A binder for this site has to cover oily side chains that lie among charged ones. The target, an AraC-like DNA-binding protein from Gillisia, presents helices on which leucine, phenylalanine and tyrosine sit beside lysine, arginine and glutamate. Burying the first group is generally favorable, while taking water away from the second is costly unless a partner replaces it.

Target sequence: MANKELHIKNMVCDRCILSVREILQRNNIEFLNISLGTIELPNSIDLHQMEELQKEFKKVGFEILSEKNERIVKQIKAIILNEIFQKDSDTHQNLSVILTENLHFDYSHLSSIFSKTEGKSIQKYQNELKVERIKELLEYDELSISEIAHNLGFGSAAYLSTQFKNSTGITPSQYKRSQQGRNTLDAF

Starting design, a 66-residue minibinder with three helices: MMTKAEIVAELRRMMEEQRHQPPGQGYLARYRAFVARYLNPHDMETRQELLLEMLAVLREHRRRMQ

Structure prediction before any mutation:
């Protein structure tokens, strides 16, 4: 869907709709529809407009739901992606330290927001991405399983293998053979 | 200056080229060069968006190989 929806707490009556409409018009924000609890917008609004709109809504007892939390969740995901896919493995800080230093919230707060929004823990998300990276590295076959474990901050090849198997059902060696086996069959 | 769409297209091209190489043929070096050239010069917000797009490309590429 090309349109954006804003979800508004406490917008539960017809007079609330009138108040919301007036606020949007005063702030020169185009809208397609306003219904109880929801505003449909033709385009996304930027962070500055969102912050101003949130201020205006709070003054009259409303609150935009989920937008701040969705942005925080996007930031959490991007930080984890950077650690797994962009950086070399020369340092491995605790994920909670990395997140709190970059986002300036304590870890318990970030964990709560992430799990409520995504339906899974930050740790589970990180492990899923590590598994994706392991698959990629195995397919291109430039690193040993020990080197992959070191690069991704596992304590050992054995621990990586256990976590990979728990996630995929097969060992890293089995995964690598399944990809190479297809190519070998074509060569016959 | 390349747009995000152009950077994503370059990633796709690199992945397709690497798919046709024998294993052990310098993927990591190409990957690091790609990151240094196209991701590292950007500010934090832009880099975050590019990394999310890059994950989508990597997932798409893996599905096509299966």
């Amino acid at each position: 869907m090309a349109n954006k929806e804003l979800h508004i707490k406490n917008m539960v009556c017809d007079r609330c709709i009138l108040s919301v409409r007036e606020i949007l018009q005063r702030n020169n924000i185009e809208f397609l529809n306003i219904s109880l609890g929801t505003i449909e917008l033709p385009n996304s609004i930027d962070l500055h407009q969102m912050e101003e709109l949130q201020k205006e809504f709070k003054k009259v007892g409303f609150e935009i739901l989920s937008e701040k939390n969705e942005r925080i969740v996007k930031q959490i995901k991007a930080i984890i992606l950077n650690e797994i896919f962009q950086k070399d493995s020369d340092t491995h800080q605790n994920l909670s330290v990395i997140l709190t230093e970059n986002l300036h919230f304590d870890y318990s707060h970030l964990s709560s927001i992430f799990s409520k929004t995504e339906g899974k823990s930050i740790q589970k998300y990180q492990n899923e991405l590590k598994v994706e990276r392991i698959k990629e590295l195995l397919e291109y076959d430039e690193l040993s399983i020990s080197e992959i474990a070191h690069n991704l901050g596992f304590g050992s090849a054995a621990y990586l293998s256990t976590q990979f198997k728990n996630s995929t059902g097969i060992t890293p060696s089995q995964y690598k053979r399944s990809q190479q086996g297809r190519n070998t069959l074509d060569a016959f | 200056m390349m747009t995000k769409a152009e950077i994503v297209a370059e990633l796709r091209r690199m992945m397709e080229e690497q798919r046709h190489q024998p294993p052990g043929q310098g993927y990591l070096a190409r990957y690091r060069a790609f990151v240094a050239r196209y991701l590292n010069p950007h500010d934090m917000e832009t880099r975050q968006e590019l990394l999310l797009e890059m994950l989508a490309v990597l997932r798409e590429h893996r599905r096509r190989m299966q």

All structures and binding outcomes here are computed predictions, not measurements. Each variant is made from the best design so far, called the reference, and compared with it. Residues numbered up to 66 below are the binder's, and all higher numbers are the target's.

## Variant 1: L55Y

Binder L55, in helix 3, rests against target L81, F85 and L129. What does L55Y do to this nonpolar contact?

The variant ranks lower. It has no reliably modelled pose, so its contacts are unknown, but tyrosine may be too bulky or polar for the space.

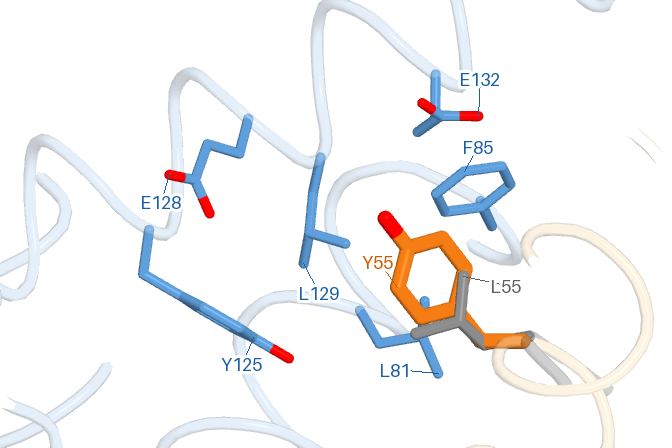
L55Y, with the old side chain gray, the new one orange, and target residues including L81, F85 and L129 blue. The close-ups each come from a single predicted structure, whose polar contacts are dashed; a bond that most other predictions lack is treated as absent in the text.

## Variant 2: E45Q and L52Q

In helix 3, E45 grazes target R71 and L52 lies against L81. How does the design fare with E45Q and L52Q?

Predicted affinity is lower, and the binder cannot be placed with confidence. Putting a polar amide beside L81 is a plausible cost, though the two changes are not separated.

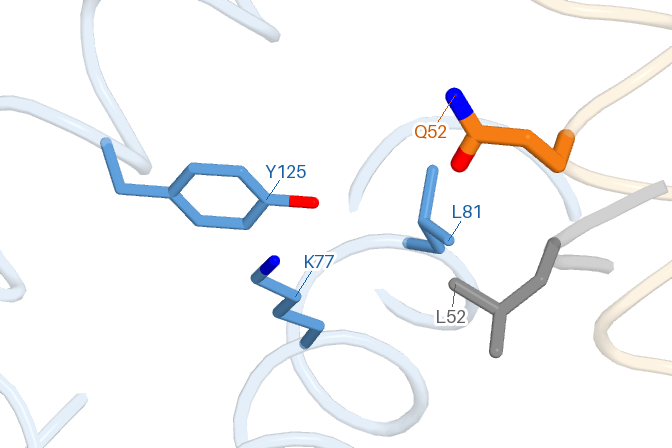
L52Q near target K77, L81 and Y125, with the variant laid onto the earlier pose.

## Variant 3: H61W

H61, in helix 3, only just reaches target Y140. What comes of the larger ring in H61W?

The change is expected to hurt. With no dependable pose for the variant, contacts cannot say why.

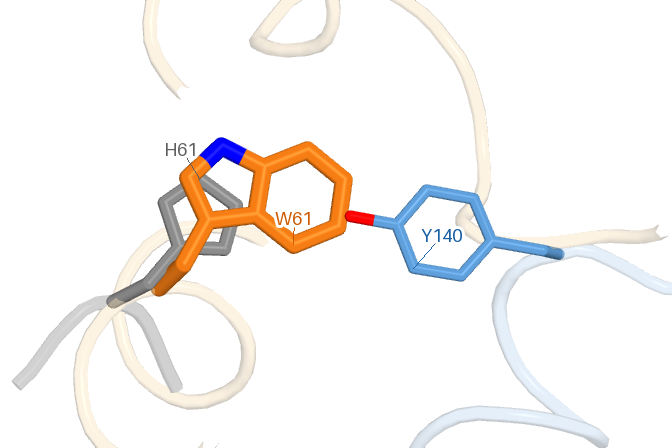
H61W beside target Y140, with the variant laid onto the earlier pose.

## Variant 4: Y31R

Y31, in helix 2, lies against target F85 and R133 and hydrogen-bonds to the F85 backbone. How does Y31R compare?

It ranks far better and becomes the reference. R31 keeps the backbone bond and forms a salt bridge with target E136, which probably outweighs the nearby positive charge of R133. Elsewhere, binder R47 gains a hydrogen bond to Q86, and L51 meets F85.

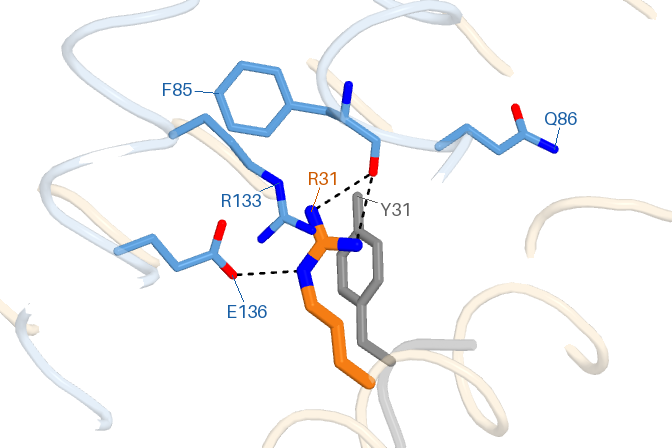
Y31R among target F85, Q86, R133 and E136.

## Variant 5: M15A and G26T

M15, in helix 1, touches target Y140, and the backbone of loop residue G26 hydrogen-bonds to E142. What follows from M15A with G26T?

Predicted affinity is about the same, so the reference stays. Neither new residue holds a steady contact. The pose shifts, and binder G24 loses its bond to Y140 while Q25 gains one to E142, so losses and gains may cancel.

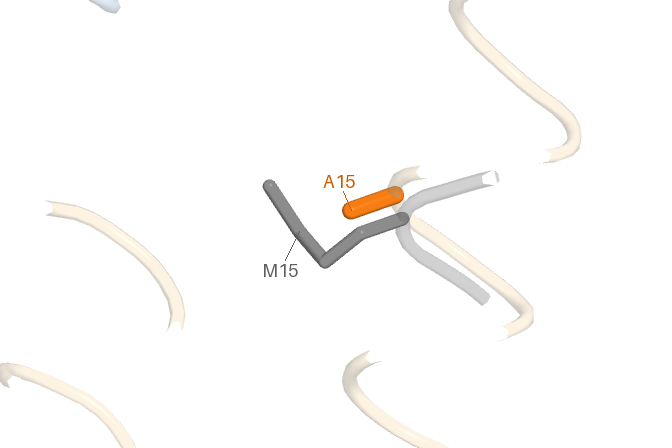
M15A, with the old binder laid onto the new pose and no target residue near enough to draw.

## Variant 6: G24K and L28Q

Loop residue G24 bonds backbone to backbone with target Y140. L28, in helix 2, touches E142 and L143, and its backbone bonds to E142. Where do G24K and L28Q leave the design?

It ranks worse. K24 now leans on E142 and Q28 on D141. The lost backbone bonds, the lost nonpolar contact with L143, or both could be responsible.

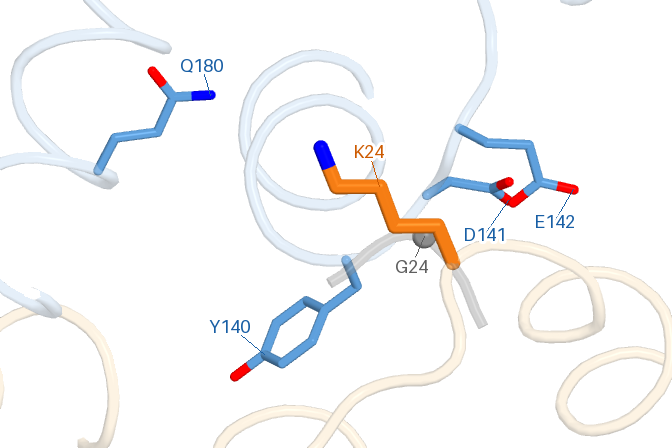
G24K near target Y140, D141, E142 and Q180.

## Variant 7: Y27K and Q48A

Y27, in helix 2, touches target Y140 and hydrogen-bonds to E136 and, through its backbone, E142. Q48, in helix 3, touches A78 and bonds to the K74 backbone. What is the effect of Y27K with Q48A?

Predicted affinity is higher, and both changes are carried forward. K27 keeps Y140 and E142 but leaves E136, while A48 sits against A78 and L81. Alanine may let the helices fit more closely, although this pair alone cannot assign the credit.

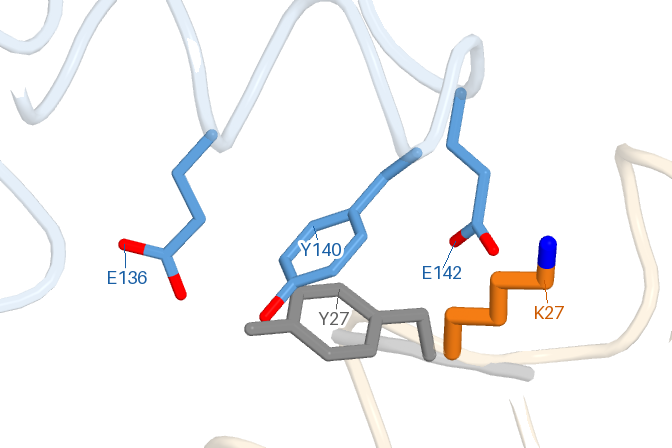
Y27K beside target E136, Y140 and E142.

## Variant 8: Q25N and R31S

Loop residue Q25 brushes target E142, while R31 engages E136, Y140 and the F85 backbone. How do the shorter side chains of Q25N and R31S fare?

The variant ranks far lower. Neither new residue keeps a lasting contact. Since Q25 has little to lose, the likelier cause is that serine cannot reach arginine's partners.

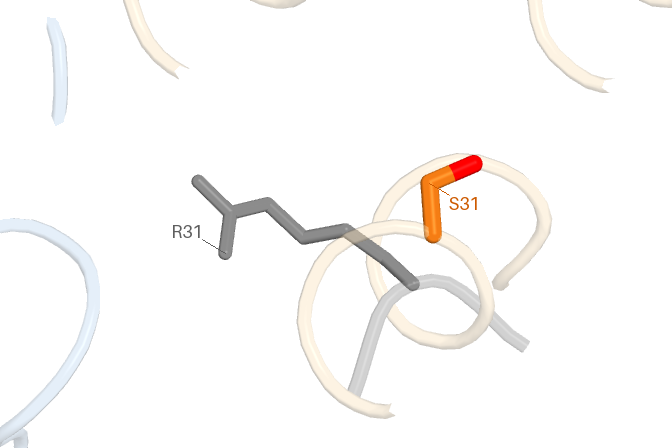
R31S, with the old binder laid onto the new pose and no target residue near enough to draw.

## Variant 9: R31Y and M65R

R31 pairs with target E136, and M65, late in helix 3, skims Q179. What happens when R31Y accompanies M65R?

The pair is expected to hurt. Y31 bonds to the F85 backbone and touches R133, E136 and Y140, while R65 only grazes Q179 and R182. As variant 4 suggests, ring packing seems not to replace the salt bridge.

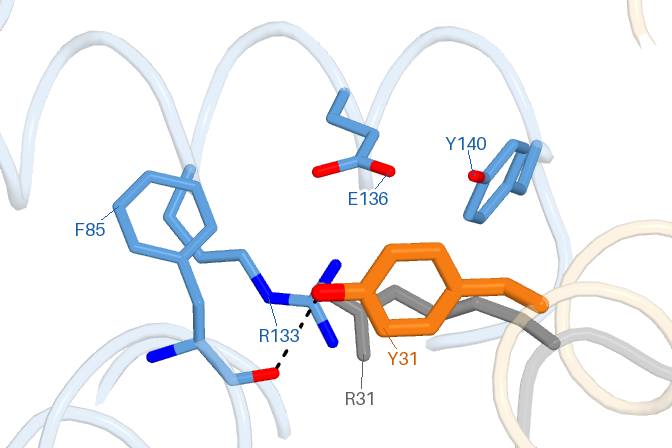
R31Y among target F85, R133, E136 and Y140.

## Variant 10: A48Q

A48 nestles against target A78 and L81. What does restoring glutamine with A48Q do?

Predicted affinity is lower, which isolates a benefit of alanine here. Q48 regains its bond to the K74 backbone but leaves L81, and binder M44 and R47 lose contacts with N82. The longer side chain may hold this part of helix 3 away from the target.

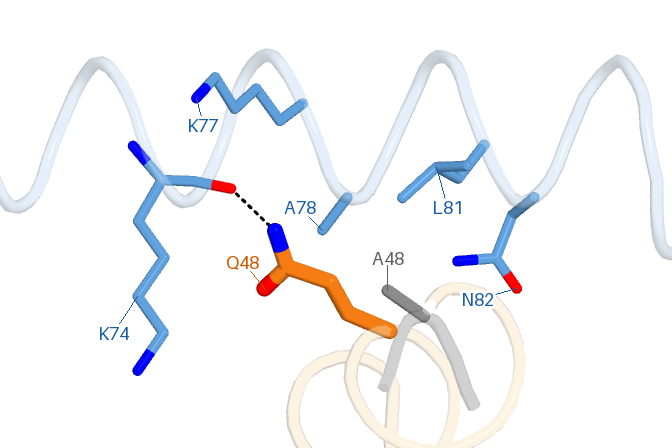
A48Q near target K74, A78, L81 and N82.

## Variant 11: L28F

L28 now lies against target Y140 and L143, with its backbone bonded to E142. How does the site respond to L28F?

The variant ranks far worse. F28 keeps those contacts and adds packing against L137 and E142, but binder R31 loses its bond to the F85 backbone. The rigid ring may displace its neighbor, so touching more of the target need not mean fitting better.

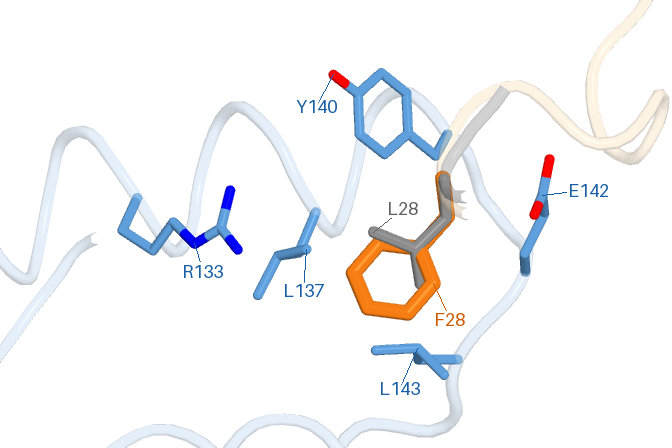
L28F near target L137, Y140, E142 and L143, with the old binder laid onto the new pose.

## Variant 12: E45M and R47W

In helix 3, E45 lightly touches target K74, Q75 and A78, and R47 hydrogen-bonds to N82. What if E45M and R47W replace both charges with hydrophobic groups?

Predicted affinity is much lower. M45 rests on K74 and W47 on Q86, while binder N40 and M44 lose hydrogen bonds to Q86 and N82, respectively. The new packing probably fails to repay the disrupted polar contacts.

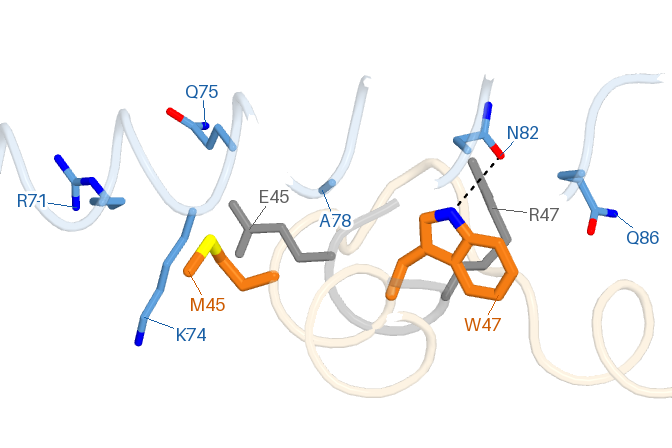
E45M and R47W near target K74, A78, N82 and Q86.

## Variant 13: K27W and R47F

K27 touches target Y140 and bonds through its backbone to E142, while R47 bonds to N82. How do the aromatic changes K27W and R47F compare?

Together they are expected to hurt greatly. W27 keeps lysine's contacts. F47 lies against N82 and Q86 without a hydrogen bond, and binder N40 again loses its bond to Q86. The echo of variant 12 points to the ring at 47, though neither variant isolates it.

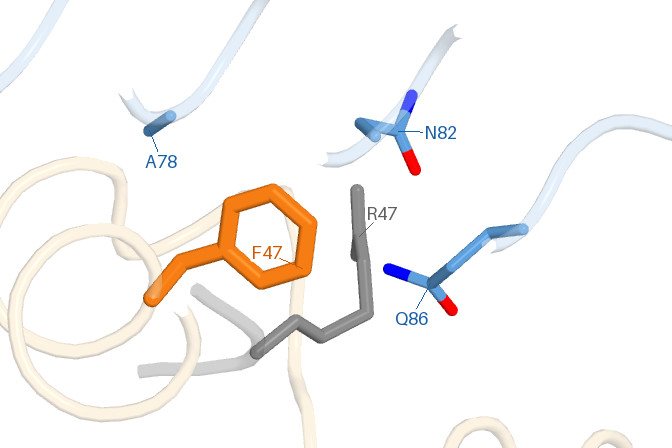
R47F beside target A78, N82 and Q86.

## Variant 14: L55E

In the reference, L55 sits against target F85 and E132. What does a charge do here, in L55E?

The design ranks lower. E55 touches the same residues but brings its negative charge close to E132, and binder R59 loses its salt bridge to that glutamate. Repulsion and the cost of burying a carboxylate are likely reasons.

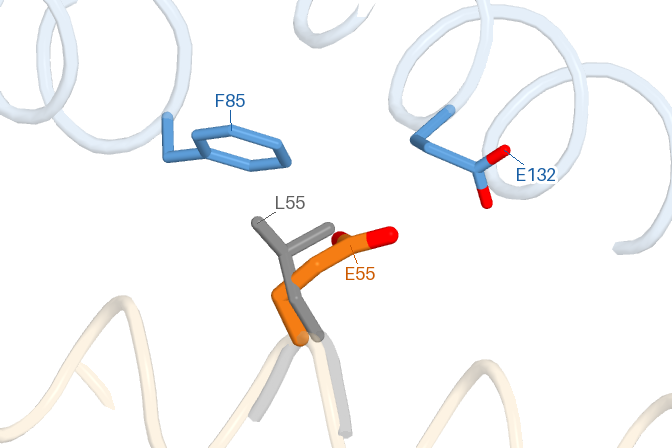
L55E beside target F85 and E132, with the old binder laid onto the new pose.

## Variant 15: G26T and R31Y

The G26 backbone bonds to target E142, and R31 pairs with E136. What results from combining G26T and R31Y?

This variant ranks worse. In a shifted pose, T26 hydrogen-bonds to E142, while Y31 keeps the F85 backbone bond and touches R133, Y140 and F188. The missing salt bridge is again a likely cost, though threonine may contribute.

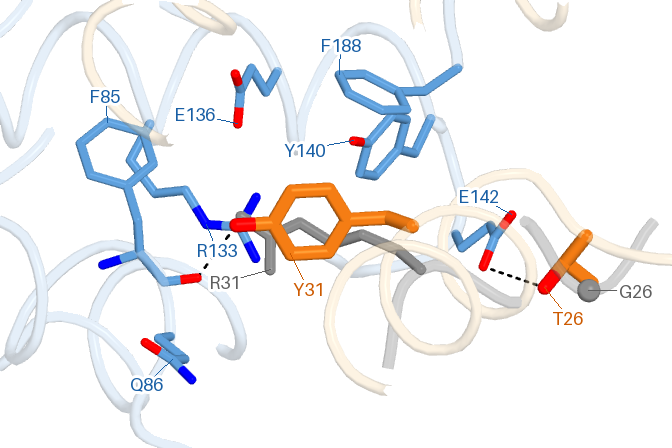
R31Y and G26T among target residues including F85, R133, E136, Y140 and E142.

## Variant 16: R31E and L55A

R31 lies near both target E136 and R133, and L55 touches F85 and E132. How does the charge reversal R31E fare alongside L55A?

Predicted affinity is lower. E31 forms a salt bridge with R133 and a hydrogen bond to Y140, but sits close to negative E136. A55 scarcely reaches L81. Either the repulsion or the lost leucine packing could explain the result.

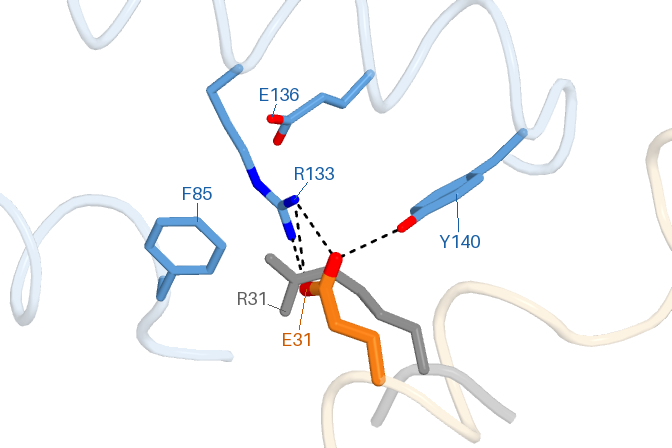
R31E among target F85, R133, E136 and Y140.

## Variant 17: M15A and K27Y

M15 has no steady target contact in the reference, while K27 touches Y140 and bonds through its backbone to E142. What do M15A and K27Y do together?

They are expected to help, and the variant becomes the reference. A15 stays clear of the target, and Y27 rests on Y140. The pose shifts, bringing binder Q18 and P23 against Y140 as the backbone bonds to E142 disappear. Better enclosure of Y140 may explain the gain, but neither change can be credited alone.

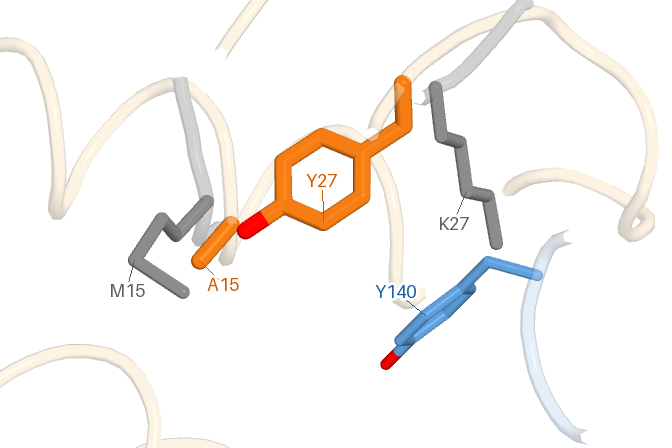
K27Y and M15A with target Y140, the old binder laid onto the new pose.

## What the target wants

Variant 17 is the best overall, ranking far above the start with a confidently predicted interface. It carries M15A, Y31R and Q48A, with position 27 back at its original tyrosine.

Final design: MMTKAEIVAELRRMAEEQRHQPPGQGYLARRRAFVARYLNPHDMETRAELLLEMLAVLREHRRRMQ

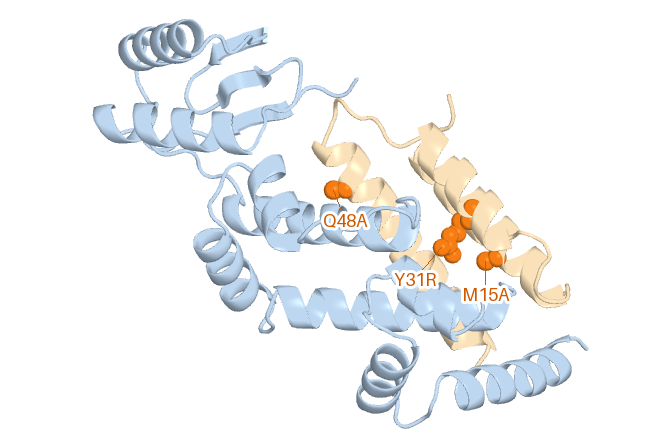
The final complex, with the target pale blue, the binder pale orange, and side chains that differ from the start as orange spheres.

The predictions most clearly favor arginine at binder position 31, where it can pair with target E136. Designs with tyrosine, serine or glutamate there all rank lower than their arginine counterparts, although only tyrosine is compared in isolation. They also favor alanine over glutamine at 48, where helix 3 meets the target's helix.

The modelled nonpolar core sets binder L51, L52 and L55 against target L81, and M54 and L58 against F85. Binder Q18, P23, Y27 and L28 gather around target Y140, while R32, R59 and R62 pair with the acidic residues D88, E132 and E139. Many of these positions are never varied, so their support is structural only.

The predictions favor keeping leucine at 28 and 55 and, less certainly, leucine at 52 and arginine at 47. They argue against large rings at 28, 55, 61 and probably 47, and against a negative charge at 55. Across this site, they prefer closely fitting nonpolar side chains and well-placed positive charges to added bulk.